Tuning a nanobody against an autophagy-related protein

The target was an autophagy-related protein: MAKSSFKLEHPLERRQAESGRIREKYPDRVPVIVEKAERSDIPDIDKKKYLVPSDLTVVQFVYVVRKRIKLSAEKAIFVFVKNTLPPTAALMSAIYEENKDEDGFLYMTYSGENTFGSP

The starting nanobody, numbered sequentially along its chain, was: QVQLQESGGGLVQAGGSLRLSCAASGRISSDNVRGWYRQAPGKEREFVATIDTGGSTNYADSVKGRFTISRDNAKNTVYLQMNSLKPEDTAVYYCAARQNYIIVGIPFSPRFWAYWGQGTQVTVSS

Structure prediction before any mutation:
Amino acid sequence: MAKSSFKLEHPLERRQAESGRIREKYPDRVPVIVEKAERSDIPDIDKKKYLVPSDLTVVQFVYVVRKRIKLSAEKAIFVFVKNTLPPTAALMSAIYEENKDEDGFLYMTYSGENTFGSP
Amino acid sequence: QVQLQESGGGLVQAGGSLRLSCAASGRISSDNVRGWYRQAPGKEREFVATIDTGGSTNYADSVKGRFTISRDNAKNTVYLQMNSLKPEDTAVYYCAARQNYIIVGIPFSPRFWAYWGQGTQVTVSS
Repeated sequence: MAKSSFKLEHPLERRQAESGRIREKYPDRVPVIVEKAERSDIPDIDKKKYLVPSDLTVVQFVYVVRKRIKLSAEKAIFVFVKNTLPPTAALMSAIYEENKDEDGFLYMTYSGENTFGSP
Repeated sequence: QVQLQESGGGLVQAGGSLRLSCAASGRISSDNVRGWYRQAPGKEREFVATIDTGGSTNYADSVKGRFTISRDNAKNTVYLQMNSLKPEDTAVYYCAARQNYIIVGIPFSPRFWAYWGQGTQVTVSS
């Protein structure tokens, strides 16, 4: 069961309608929800909803997330999709198509520790 | 269905002030961004100001210090207070609304706004 606050606050039908309109109107963009992993002491993110260019790489988007949380350059950040670290050179569109939720959003979770995807 | 209606435009002398209003009917998401754009004849629609539900604002450099965007969430209305008006401010002013996404890359592009008003004319005479 997902612990996404976005999912808890918004019924599935509304999430599907929202993502559908976004994808129809902006086909060169993907809708992404970014949330902090439970039990991580990394700073909170101020905004969860992102409209991301299809041709942006994962590493470029991780940099965007790093900037939003104002993380010090020496601190690590790990961004997960379905509890797995995605390839950094992959396009966000490829990650989206492979991993989008039934509601049409791509969910990404960030942490200061690489423990989220543990066996 | 969301509809936006601007009001408060008109003719004013240079150095004067106007206050634009934009009332919204219907439901925009609980976390949204409202904005003002303007378009002079023969020119592209240009960014003026934005405000989110929490009151965070952005302004075009050409209007900073002269224009103030504000919102009344209870009335679902945004305002643009325009002071020290110049003839260069002459344009049709449009209000706009969208859900509050972080637009990676080009955040002020007109293409990312879901709803637009019909516009109100502001004319600044010298």

All structures and binding changes described here were predicted by computer, not measured.

The first variant combined Q99R, V104T and R111L in the nanobody's CDR3 loop. On the target, Q99 touched E18, V104 nestled against V52, P53 and V64, and R111 formed a salt bridge with D28. Relative to the starting parent, the trio was predicted to be highly detrimental to binding. No reliable complex emerged, so the cause is uncertain, though polar threonine may suit that greasy patch poorly.

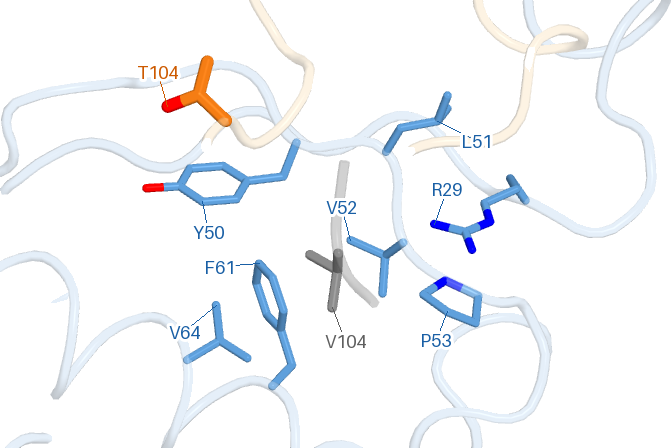
V104T overlaid on the parent's pose near target V52, P53 and V64, with the old side chain gray, the new orange and the target blue. Dashes in these pictures mark polar contacts in a single prediction; the text counts only contacts that most of the models share.

Next came D52T in CDR2, with Y101W and F108V in CDR3. D52 paired with target K47, Y101 hydrogen-bonded to target E18 amid I22, K49, Y50, L51 and F105, and F108 had no lasting contact. The model expected greatly diminished binding. Tryptophan kept those neighbors and reached target P31, but the hydrogen bond and the K47 pairing vanished. Either loss could have mattered.

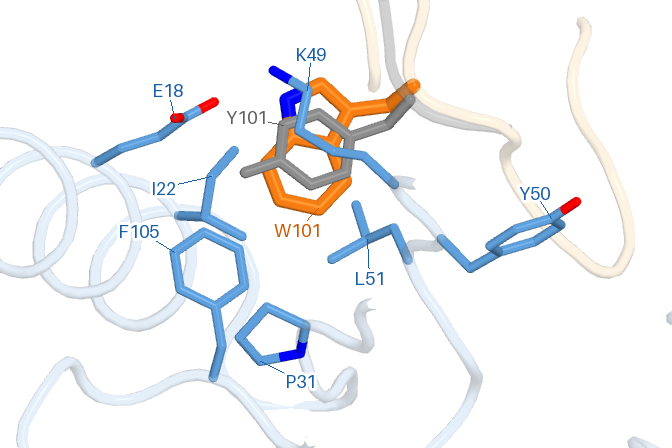
Y101W among target E18, I22, P31 and L51.

Another variant joined D52A with R111I and F112E in CDR3. D52 and R111 bridged to target K47 and D28 respectively, while F112 lay against target Y26, R29 and L51. Predicted affinity worsened sharply. The bridges and ring packing disappeared, suggesting that the surviving backbone bond from E112 to target Y26 was not enough.

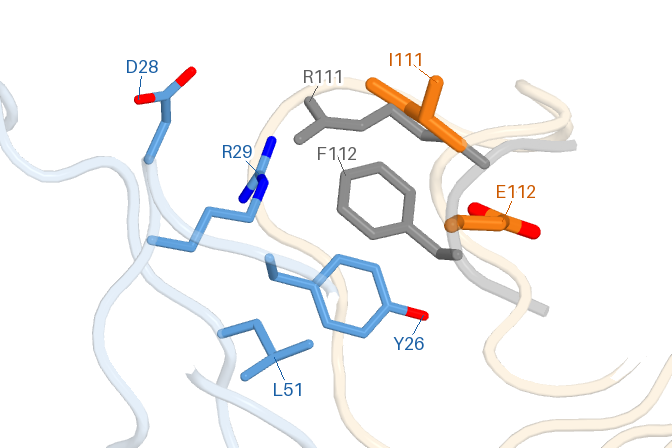
F112E and R111I beside target Y26, D28 and R29.

I103Q and F112K changed CDR3 residues that both rested on target L51. This variant was modelled as a much weaker binder than the parent. Q103 touched target Y26 and L51, and new contacts appeared elsewhere, but lysine lost the ring's packing and R111 lost its backbone bond to target Y26. Polar side chains probably covered this surface poorly.

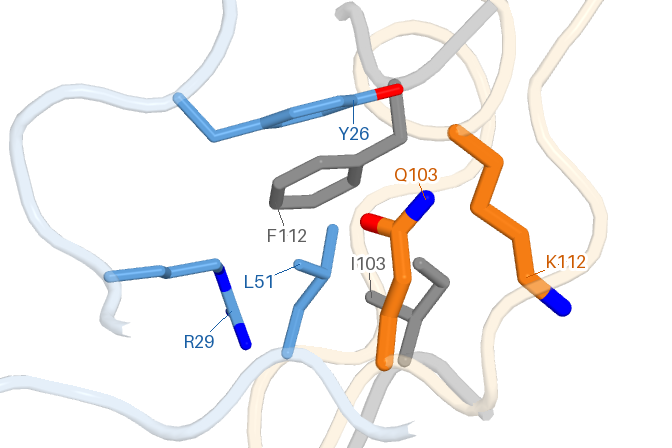
F112K and I103Q near target Y26, R29 and L51.

N100D altered a CDR3 asparagine that only grazed target K47 and K49. It was predicted to benefit binding, and this variant became the parent. Aspartate formed a salt bridge with target K47. Since the shape hardly changed, the added negative charge was the likely reason.

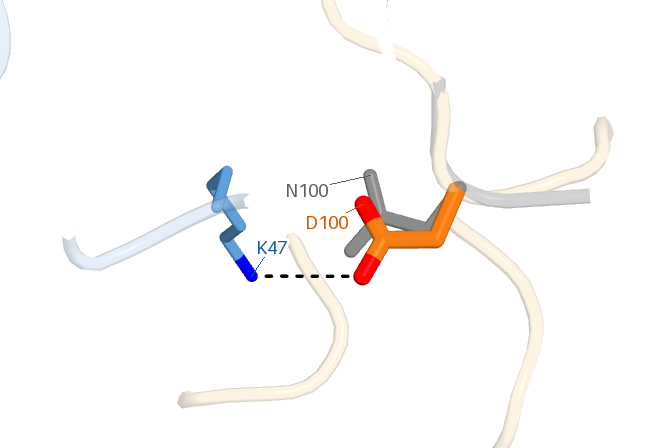
N100D next to target K47.

F112Q replaced the ring that, in this parent, leaned on target Y26 and R29. The model expected diminished binding. Glutamine kept the backbone bond to target Y26 but lost the packing, and neighboring R111 let go of target Y26 and D28. The ring may therefore both cover the target and steady its own loop.

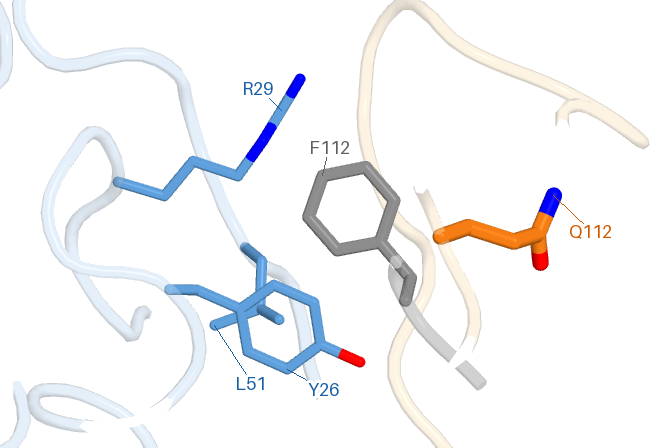
F112Q beside target Y26, R29 and L51.

Q99E and W113Y changed lightly engaged CDR3 residues: Q99 brushed target E18 and I22, and W113 brushed target K25 and Y26. Computed affinity was roughly maintained, and the parent stayed. E99 gained a salt bridge with target R21 but sat near the target's negative E18, so attraction and repulsion may have cancelled.

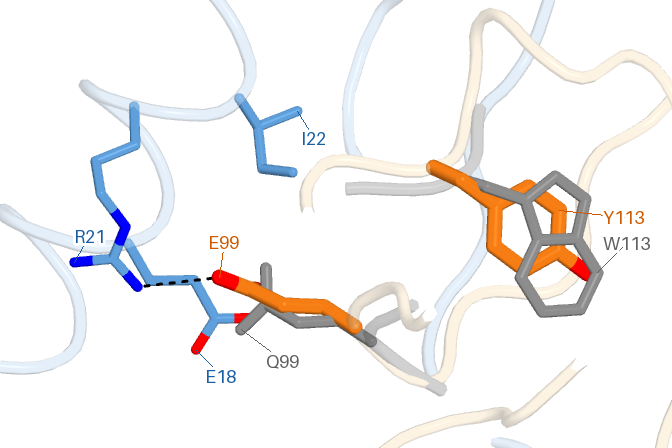
Q99E and W113Y with target E18, R21 and I22.

Q99F came with I102E and V104Y. I102 touched target K47, Y50 and R68, and both it and V104 bonded backbone to backbone with the target's strand. The variant was predicted to be a far weaker binder. F99 found new packing and E102 bridged to target R68, but Y104 lost the backbone bond to target L51. Its bulk may have pried the strands apart.

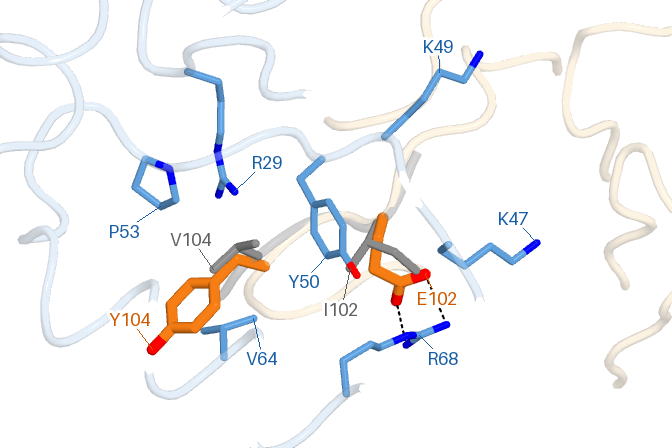
V104Y and I102E near target Y50, P53, V64 and R68.

Y101D replaced the tyrosine lodged between the target's helix, at E18 and I22, and its strand, at K49 to L51. It was predicted to be severely detrimental. The model could not place this variant with confidence. Plausibly, a short acid left the pocket empty while repelling target E18.

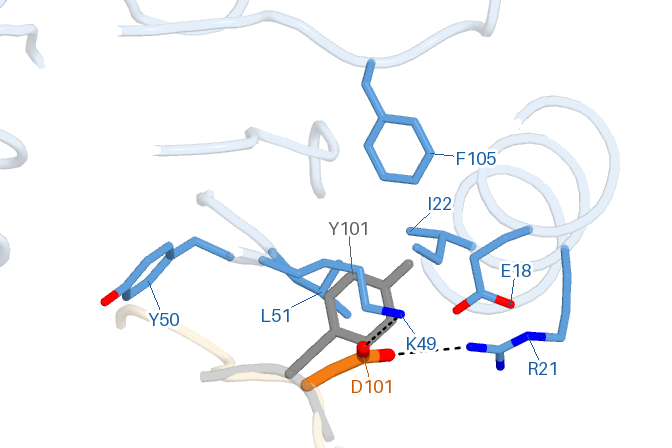
Y101D with target E18, I22, Y50 and L51.

I106Y changed a CDR3 residue that just skimmed target R29. The model expected essentially unaltered binding, and the substitution was not kept. Tyrosine found no stable partner, suggesting that this position contributed little.

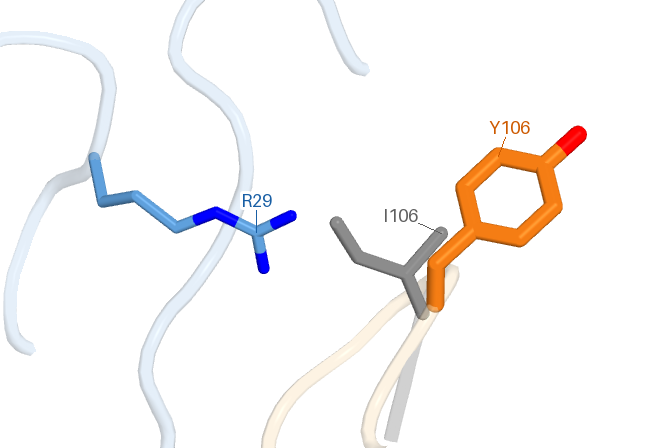
I106Y near target R29.

Q99E returned with D100N and A114D. D100 held the bridge to target K47, while Q99 lightly touched the target's helix, as did CDR3's A114 at target K25. Predicted affinity held about level, leaving the parent in place. E99 and D114 bridged to target R21 and K25 respectively, perhaps offsetting the bridge given up at position 100.

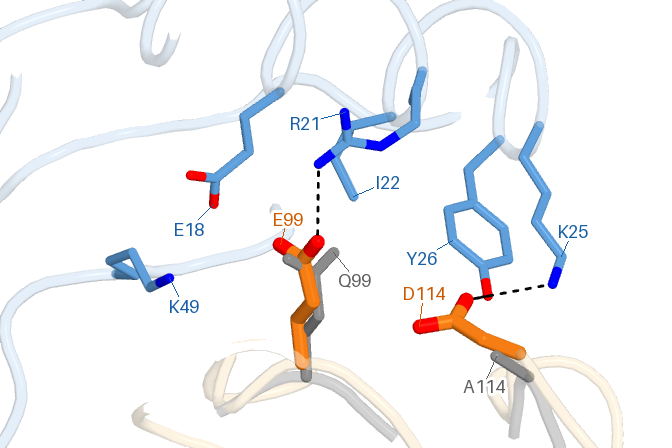
Q99E and A114D near target E18, R21 and K25.

D100W and W113K replaced the acid paired with target K47 and the tryptophan grazing target K25 and Y26. The variant was modelled as a far weaker binder. No dependable pose was found, but removing an acid and adding a lysine probably clashed with the charge of these target lysines.

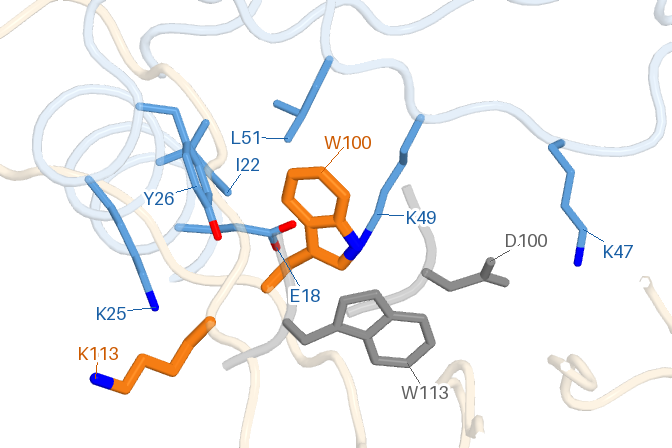
D100W and W113K overlaid on the parent's pose near target K25, Y26 and K47.

D52Q changed only the CDR2 aspartate paired with target K47. It was predicted to be detrimental to binding. Glutamine made no persistent contact, implying that this salt bridge was useful even with D100 engaging the same lysine.

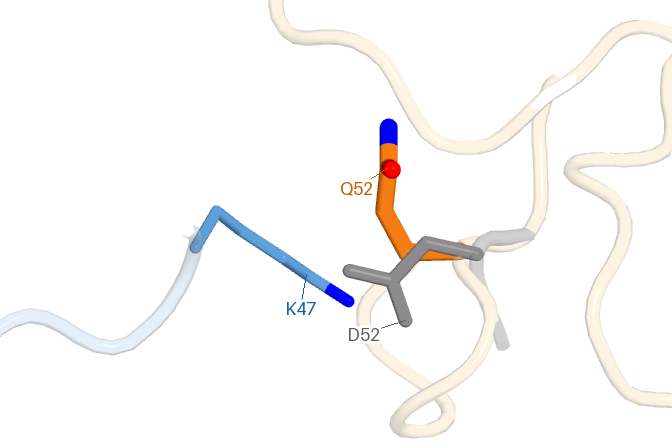
D52Q beside target K47.

I102L and R111L altered residues contacting target K47, Y50 and R68, and target Y26 and D28, respectively. The model expected greatly diminished binding. L102 preserved isoleucine's contacts, whereas L111 lost its salt bridge and backbone bond. That points toward R111L, although a cost from leucine's different branching at 102 cannot be excluded.

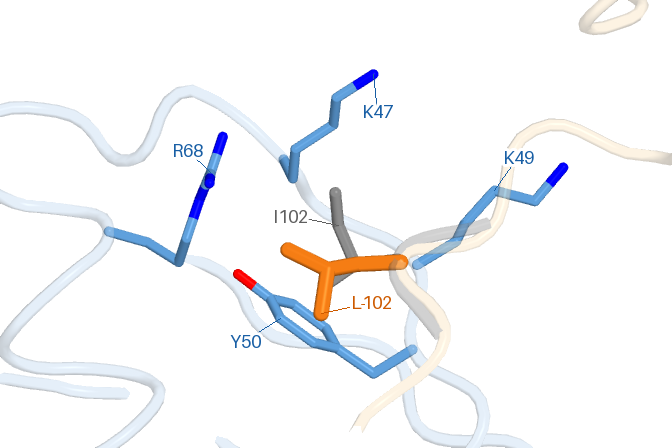
I102L among target K47, K49, Y50 and R68.

S30K in CDR1 was combined with G105N and A114D in CDR3. S30 and G105 had no regular contacts, and A114 only brushed target K25. Predicted affinity improved, and all three passed into the new parent. N105 rested on target P53 and made a backbone hydrogen bond to target R29. D114 bridged to target K25, which also gained a backbone bond with the nanobody's W113. K30 found no steady partner, so the CDR3 pair seems the likelier source of the gain.

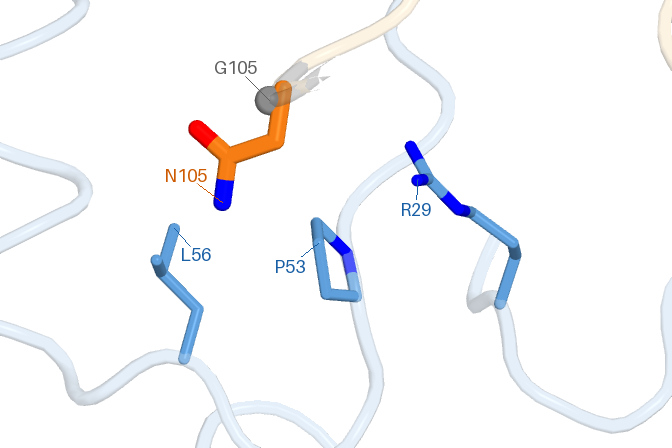
G105N near target R29, P53 and L56.

I103F and F112V changed the isoleucine on target L51 and the ring on target Y26 and R29. Set against the new parent, this was a much weaker predicted binder. F103 reached those same target residues, but V112 lost its packing, N105 its contacts and R111 its salt bridge. A ring at 103 apparently could not stand in for one at 112.

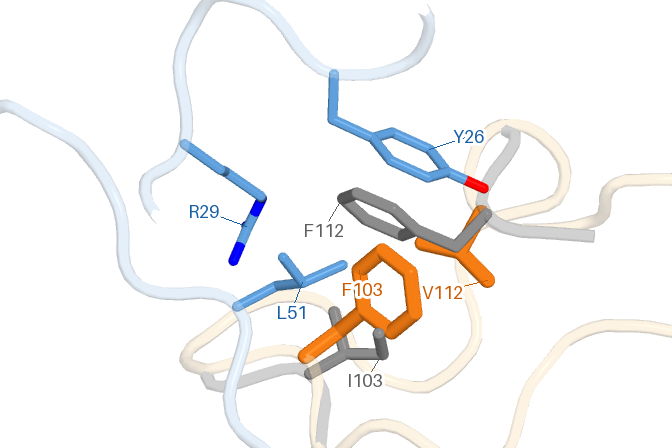
I103F and F112V beside target Y26, R29 and L51.

Q99E was then paired with I106N. In this parent, Q99 hydrogen-bonded to target E18, and I106 grazed target R29. The pair was predicted to be beneficial and was carried forward. E99 again bridged to target R21 despite the nearby target E18, while N106 had no lasting contact. The bridge may have helped, but the contacts do not explain why this combination gained when earlier Q99E variants did not.

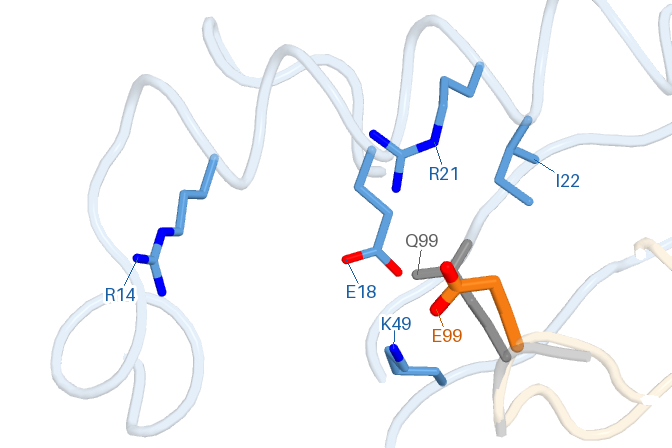
Q99E near target E18, R21 and I22.

I102L and F112E replaced the isoleucine against target K47, Y50 and R68 and the ring against target Y26, R29 and L51. The model expected far poorer binding. L102 again kept its contacts, but E112 retained only target Y26, R111 lost its bonds to target Y26 and D28, and N105 slipped off target P53. Losing the ring was the likelier cause, though I102L was never tried alone.

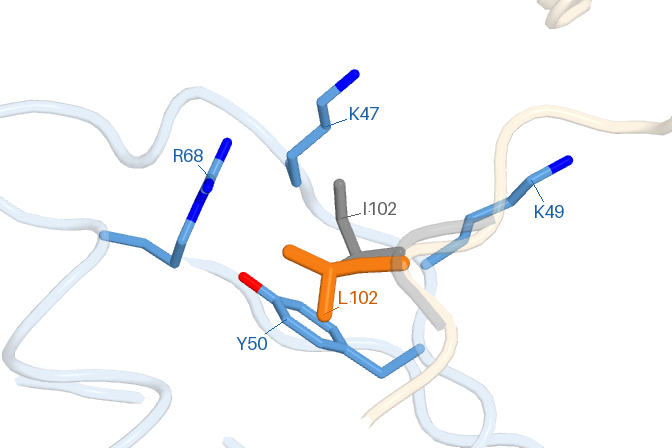
I102L with target K47, K49, Y50 and R68.

The best design carried S30K, Q99E, N100D, G105N, I106N and A114D. It had a confidently modelled interface and was predicted to bind far better than the start: QVQLQESGGGLVQAGGSLRLSCAASGRISKDNVRGWYRQAPGKEREFVATIDTGGSTNYADSVKGRFTISRDNAKNTVYLQMNSLKPEDTAVYYCAAREDYIIVNNPFSPRFWDYWGQGTQVTVSS

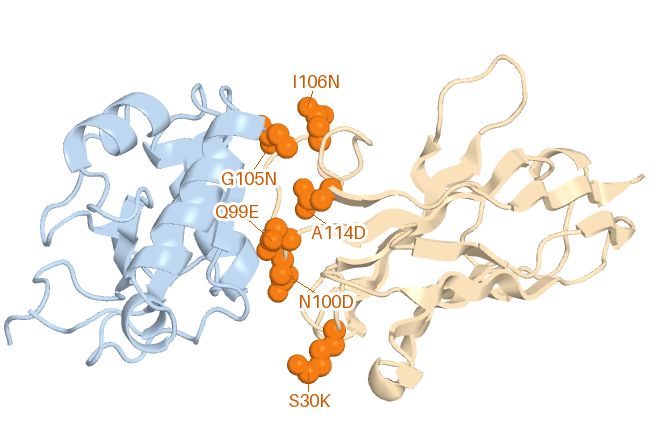
The final complex, with the target pale blue, the nanobody pale orange and the substituted side chains as orange spheres.

For this target, the predictions favor a CDR3 that pairs its backbone with the target's strand at K49 and L51. On that stretch, they favor tyrosine at 101, filling the pocket and bonding to target E18, followed by the branched hydrophobic I102, I103 and V104. Further along, they favor phenylalanine at 112 against target Y26 and R29, and arginine at 111 facing target D28. The evidence for positions 102 to 104 and 111 comes only from combined substitutions.

Around that core, the predictions favor acids facing the target's basic residues. The clearest cases are D52 and D100 at target K47. D114 at target K25, E99 at target R21 and the neutral N105 at target P53 belonged to favorable combinations. The changes to avoid, by these predictions, are putting polar or charged side chains in the hydrophobic core, giving up the ring at 101 or 112, and breaking established salt bridges. New contacts elsewhere did not make up for a disturbed core.